# Mutations in a nanobody modelled against ArdA

The target is the bacterial antirestriction protein ArdA: MRNHYHATPYDISAPGFSFTDYDDYLAQVRTCRNDHGDPVEEFSLHMVDGDNEVLFNALEISQATLEQWFTDFEPLAGDDLIKAIYLSEYVTGDMADILDWLDEVSIFEGDAEAFIIDYIEDCGLLDDMPENLQHYFDTEAFARSLLLGGDITEVNIMGSTYIVREN

The starting nanobody, numbered sequentially along its chain: EVQLVESGGGLVQTGDSLRLSCAASGSISSLIMMAWFRQAPGKQRELVARVNFDGRTIYADFAKVRFTISRDTAKQTVYLQMSSLRPEDTAVYYCAVLLLSGPYWGQGTQVTVSS

None of these binders was made or assayed; all structures and binding effects are predictions.

## Step 1: N52R

N52R, in CDR2, is predicted to weaken binding. Neither the starting design nor the variant docks reliably, so no contact explains the difference. The parent keeps N52.

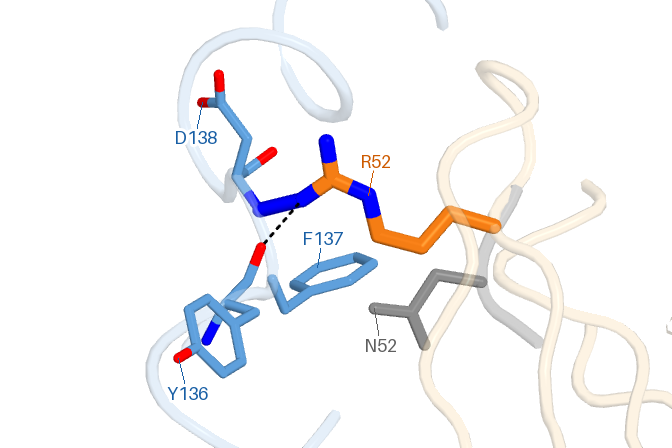
N52R near target Y136, F137 and D138, with the old side chain gray, the new one orange and the target's residues blue. Here and below, any dashes link polar atoms that lie close in one sampled model; only those that persist from model to model count as bonds in the text.

## Step 2: S30R

With S30R in CDR1, the modelled interface improves. The previously unplaced nanobody now settles with R30 against target L146 and D151, forming a salt bridge to the latter. Arginine's reach and positive charge, both absent in serine, plausibly provide an anchor. This variant becomes the parent.

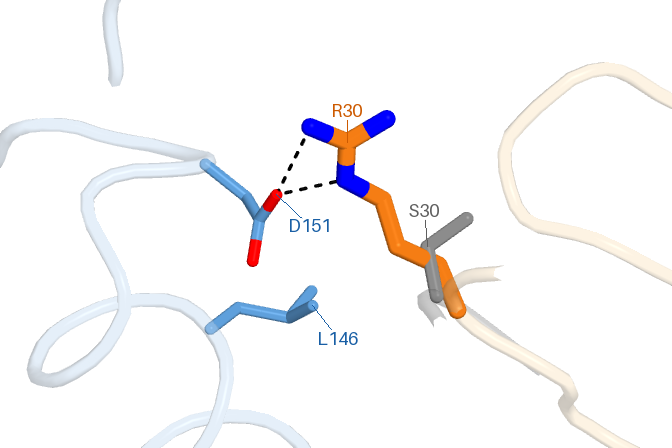
S30R beside target L146 and D151.

## Step 3: L98I

The CDR3 mutation L98I is predicted to destabilize the complex. Binder L98 rests against target C123, whereas the variant has no dependable placement. Isoleucine branches closer to the backbone and may fit this parent's arrangement poorly. L98 stays.

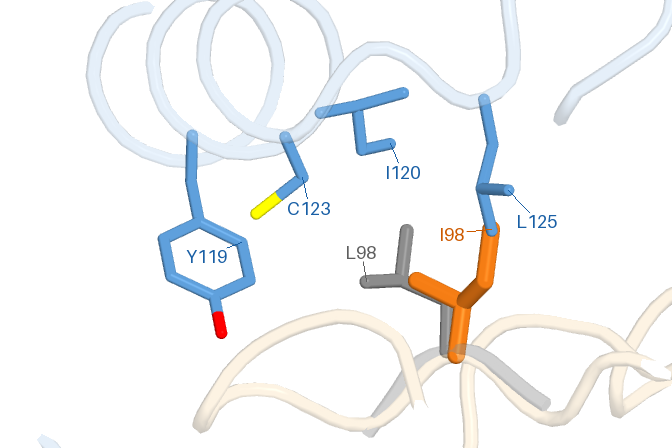
L98I overlaid on the parent's pose, with target Y119, I120, C123 and L125.

## Step 4: L31S+L99G+G102M

L31S+L99G+G102M, spanning CDR1 and CDR3, is predicted to bind much more weakly. In the parent, L31 grazes target F142, while the backbones of L99 and G102 hydrogen-bond to target Y119. The variant cannot be placed with confidence. Moving a flexible glycine could reshape CDR3, but the three effects are inseparable, and none of the mutations is kept.

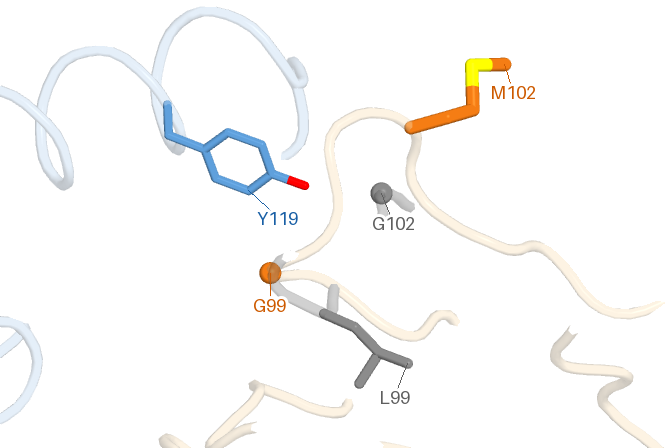
L99G+G102M overlaid on the parent's pose, near target Y119.

## Step 5: R30Y

The modelled interface deteriorates with R30Y in CDR1. Binder R30 contacts target L146 and pairs with D151; with tyrosine, the docking becomes uncertain. An aromatic ring offers packing surface but no positive charge, which suggests that the salt bridge matters. R30 is retained.

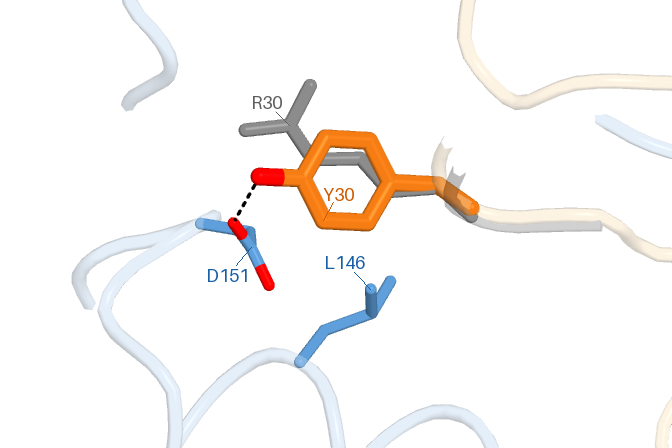
R30Y beside target L146 and D151.

## Step 6: N52D

N52D, in CDR2, is predicted to stabilize the complex greatly. Binder N52 packs against target F137 and hydrogen-bonds to the backbone of Y136; aspartate keeps only the packing. Elsewhere, binder R30 gains a hydrogen bond to target S145, and framework F37 meets target D128 and M129. The local contacts do not explain the gain, which may reflect better seating of the whole nanobody. D52 is carried forward.

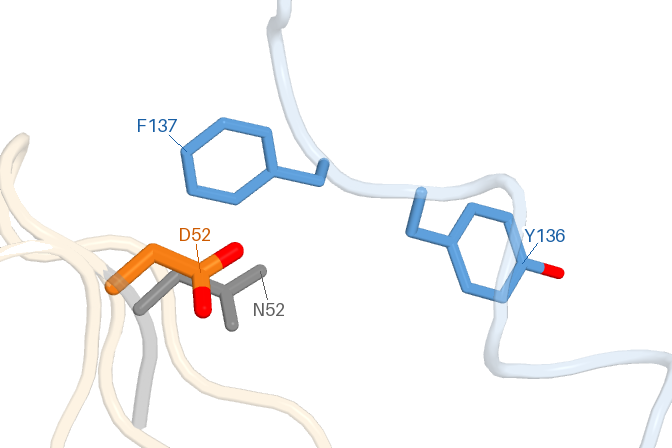
N52D beside target Y136 and F137.

## Step 7: R30A+F53N+R56Y

Predicted binding is weaker for R30A+F53N+R56Y, in CDR1 and CDR2. Alanine gives up R30's bonds to target S145 and D151 and only brushes F142 and L146. Binder N53 still meets target F137 and F142 but loses A141, while Y56 trades a salt bridge to target D138 for a faint contact with H135.

Binder R50 gains a hydrogen bond to the backbone of target H135, but binder M33 and I58 lose packing on target F137 and Y136, respectively. The lost charge pairs and the thinner hydrophobic contact may both contribute. The parent stands.

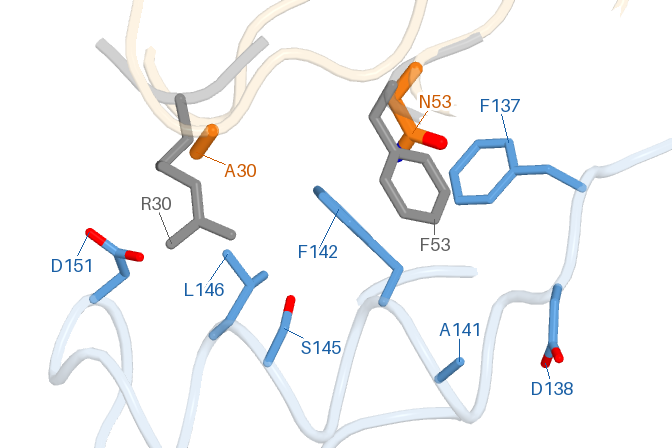
R30A+F53N with target F137, A141, F142, S145, L146 and D151.

## Step 8: L99W

L99W, in CDR3, leaves predicted binding essentially unchanged. Leucine and tryptophan both hydrogen-bond to target Y119 through their backbone, and the larger ring adds no contact. The side chain therefore seems to matter little to this interface, and L99 remains.

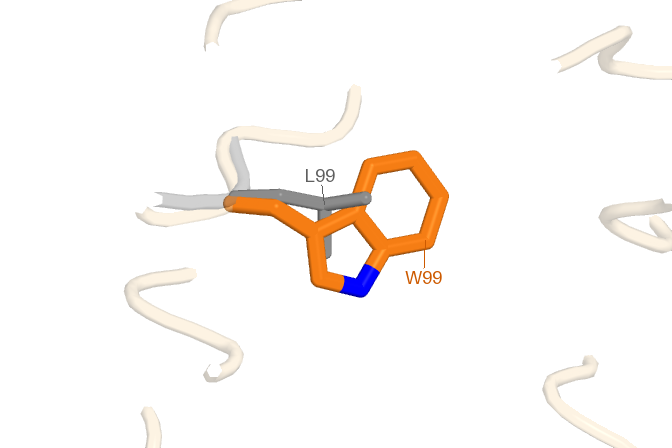
L99W, with no target residue close enough to be drawn.

## Step 9: R30S+M33F+R56S

R30S+M33F+R56S, in CDR1 and CDR2, is predicted to destabilize the complex severely. The parent's R30 and R56 pair with target D151 and D138, and its M33 lies against target L125 and F137. The variant has no reliable binding position. Serines cannot replace those charge pairs, and a rigid ring may fit worse than methionine, though the share of each is unknown. All three are discarded.

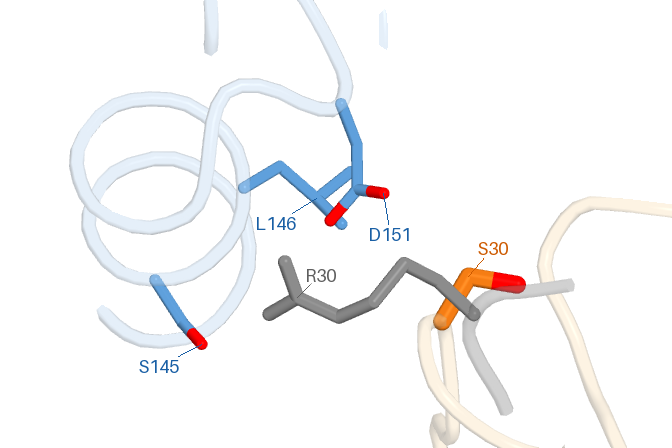
R30S with target S145, L146 and D151.

## Step 10: F53L+L99Q+S101Y

With F53L+L99Q+S101Y, in CDR2 and CDR3, the modelled interface deteriorates sharply. Binder F53 covers target F137, A141 and F142, while L99 bonds to target Y119 through its backbone and S101 barely reaches it. The variant's placement is unresolved. Losing aromatic packing at binder position 53 is a plausible cause, but the CDR3 mutations may also contribute. The parent is unchanged.

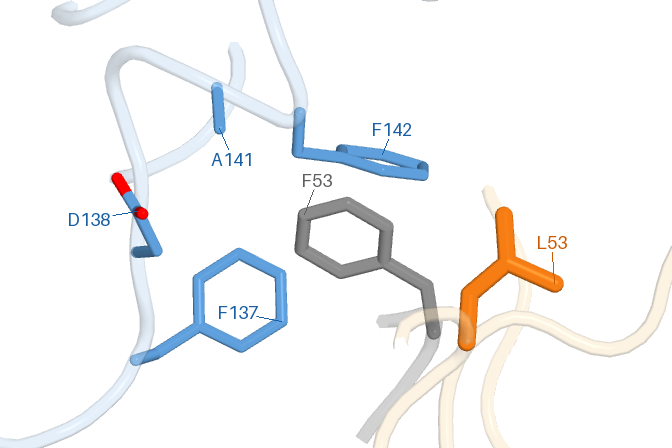
F53L overlaid on the parent's pose, with target F137, D138, A141 and F142.

## Step 11: I58V

The CDR2 mutation I58V makes little difference to predicted binding. Valine, one carbon smaller, preserves isoleucine's packing against target L133 and Y136, so either branched hydrophobic side chain appears sufficient. The parent keeps I58.

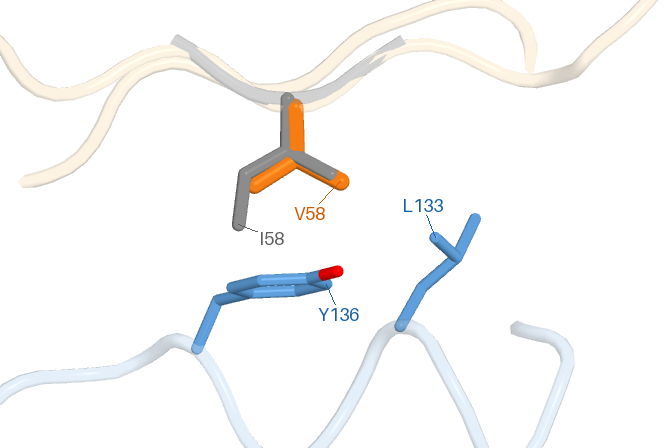
I58V against target L133 and Y136.

## Step 12: L98I+L100M+P103K

L98I+L100M+P103K, all in CDR3, is predicted to bind more tightly. Binder residue 98 moves from target Y119, I120 and C123 to L125. Binder M100 keeps leucine's backbone hydrogen bond to target Y119 and its contact with L146, and adds packing on Y119 and F142. Where P103 rested on target C123, K103 lies along L125, hydrogen-bonds to the backbone of G124 and forms a salt bridge with D128.

CDR1 adjusts too: I32 leaves target Y119 and I120 for L125, M33 gains target L126 and M129, and R30 loses its bond to target S145. Flexible methionine seems to suit the hydrophobic helical surface, and lysine the acidic loop, but no mutation can be credited alone. L98I was unfavorable by itself in an earlier parent, so it may depend on context or simply be outweighed here. All three enter the parent.

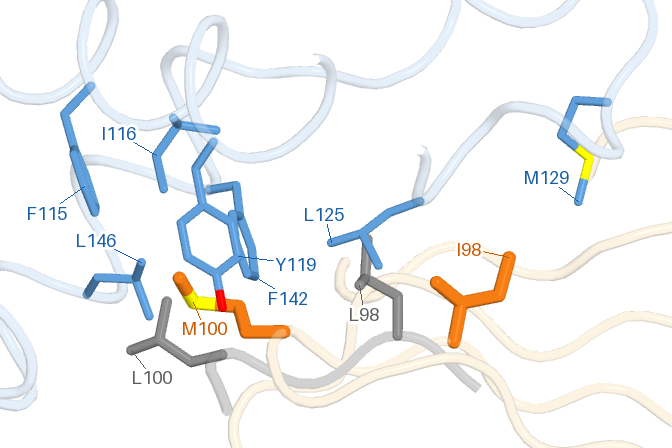
L98I+L100M among target F115, I116, Y119, L125, M129, F142 and L146.

## Step 13: A35M+D52F+L99Y

A35M+D52F+L99Y, touching all three CDRs, is predicted to weaken binding substantially. The parent's contacts here are light: A35 with target M129, D52 with target Y136 and F137, and L99 with target L125. The bulkier variant no longer docks convincingly. Crowding is possible, as is the loss of the benefit that D52 brought in step 6. The set is dropped.

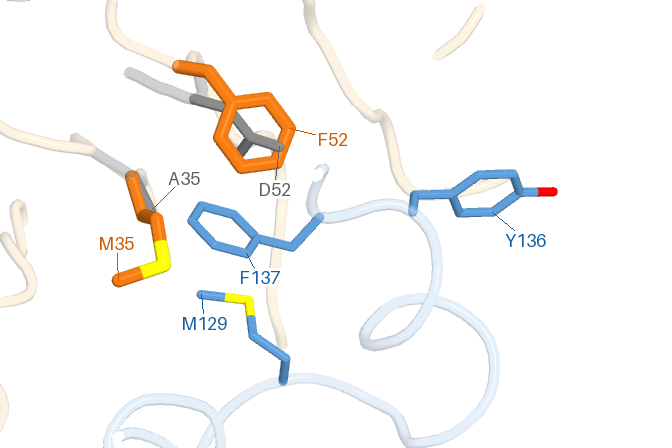
A35M+D52F overlaid on the parent's pose, near target M129, Y136 and F137.

## Step 14: K103R

K103R, in CDR3, is predicted to destabilize the complex. Arginine reproduces lysine's contacts with target G124, L125 and D128. Binder R30 and M33 regain target S145 and F137, respectively, while binder I32 loses target L125. These shifts do not clearly explain the decline, although they suggest that charge alone does not settle the fit. K103 stays.

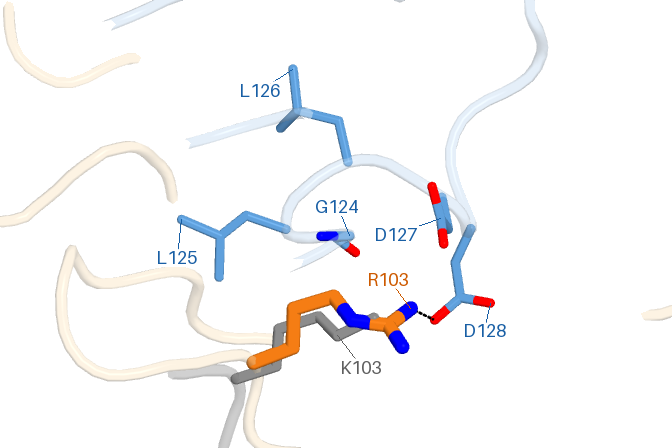
K103R along the target loop from G124 to D128.

## Step 15: D52T+F53I+M100V

The modelled interface deteriorates markedly with D52T+F53I+M100V, in CDR2 and CDR3. In the parent, D52 skims target Y136 and F137, F53 covers target F137, A141 and F142, and M100 packs against target Y119, F142 and L146. No trustworthy docking emerges for the variant. Shorter, β-branched side chains may fail to span the surface around target F142, but the favorable aspartate is lost as well. None is adopted.

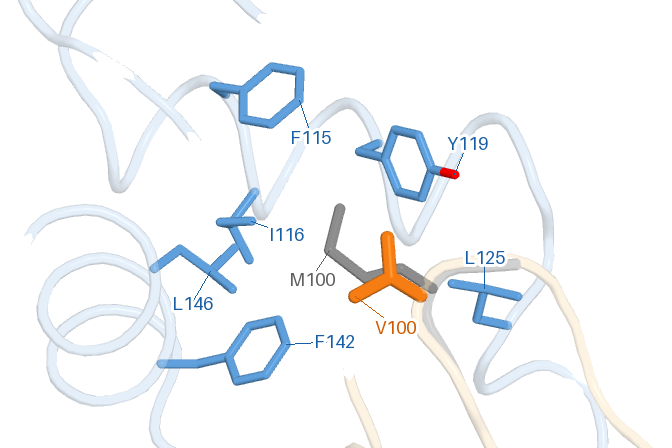
M100V overlaid on the parent's pose, with target F115, I116, Y119, L125, F142 and L146.

## Step 16: G102L

G102L, in CDR3, is predicted to bind far more weakly. Binder G102 makes only a glancing contact with target L125, yet leucine leaves the nanobody without a settled position. Glycine probably allows a backbone shape or close approach that larger residues cannot, consistent with step 4, which included G102M. G102 is preserved.

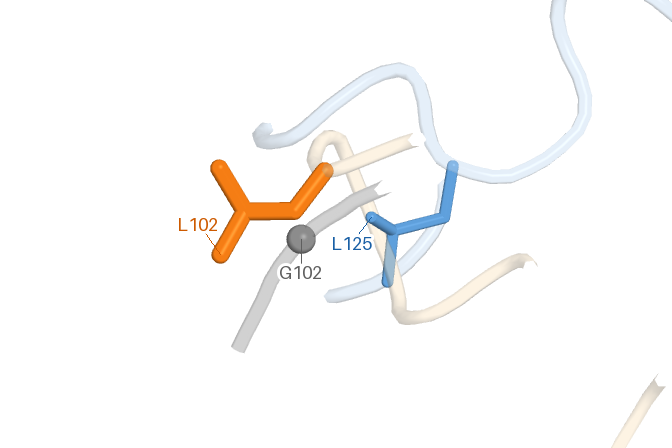
G102L overlaid on the parent's pose, beside target L125.

## Step 17: D54N

Predicted binding holds about level with D54N in CDR2. Binder D54 sits close to the like-charged target D138, which neutral asparagine touches only lightly. Removing the apparent repulsion brings no clear benefit, so it is probably minor. The parent keeps D54.

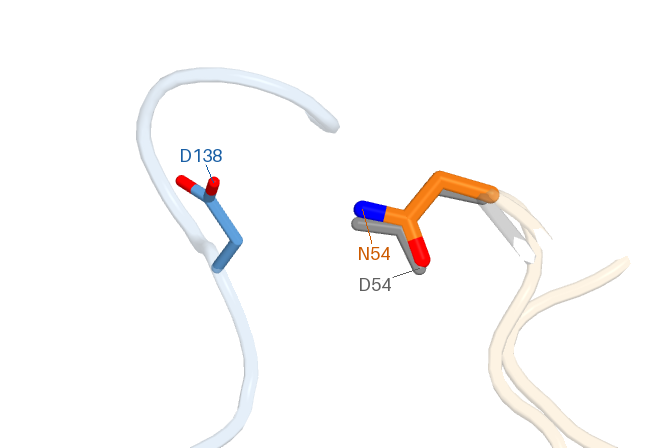
D54N near target D138.

## S30R+N52D+L98I+L100M+P103K

The best design is the parent established in step 12. It docks confidently and is predicted to bind much more tightly than the starting nanobody.

Its sequence is: EVQLVESGGGLVQTGDSLRLSCAASGSISRLIMMAWFRQAPGKQRELVARVDFDGRTIYADFAKVRFTISRDTAKQTVYLQMSSLRPEDTAVYYCAVILMSGKYWGQGTQVTVSS

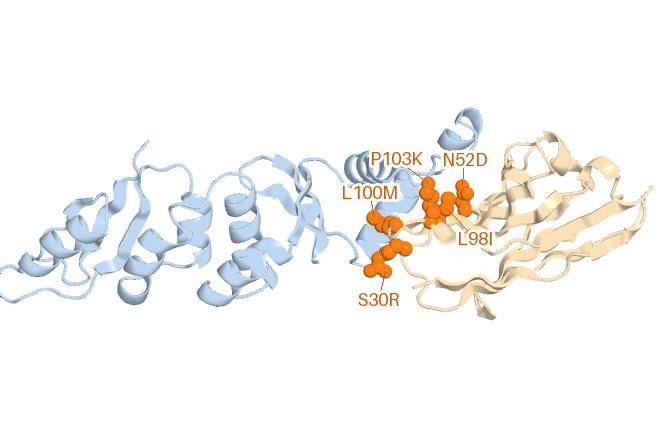
The final complex, with the target pale blue, the binder pale orange and the side chains that differ from the start as orange spheres.

Against ArdA, the predictions favor broad hydrophobic contact supported by positive charges that reach acidic loop residues. Binder F53 supplies an aromatic ring for target F137, A141 and F142, and M100 a long, flexible chain for target Y119, F142 and L146, although neither position was varied alone. Binder I32, M33 and I98, with framework F37 and L47, cover the target loop from L125 to P130. Either isoleucine or valine at binder position 58 suits target L133 and Y136.

Among polar residues, the models prefer arginine at binder position 30 for target D151, and lysine over arginine at 103 for target D128. Binder R50 and R56 hydrogen-bond to the backbone of target L133 and Y136, respectively. Aspartate at binder position 52 and glycine at 102 are favored despite their sparse contacts.

The predictions argue against removing the charge at binder position 30, putting a bulky residue at 52 or 102, or adopting combinations that shrink F53. Enlarging L99 or neutralizing D54 offers no clear predicted gain.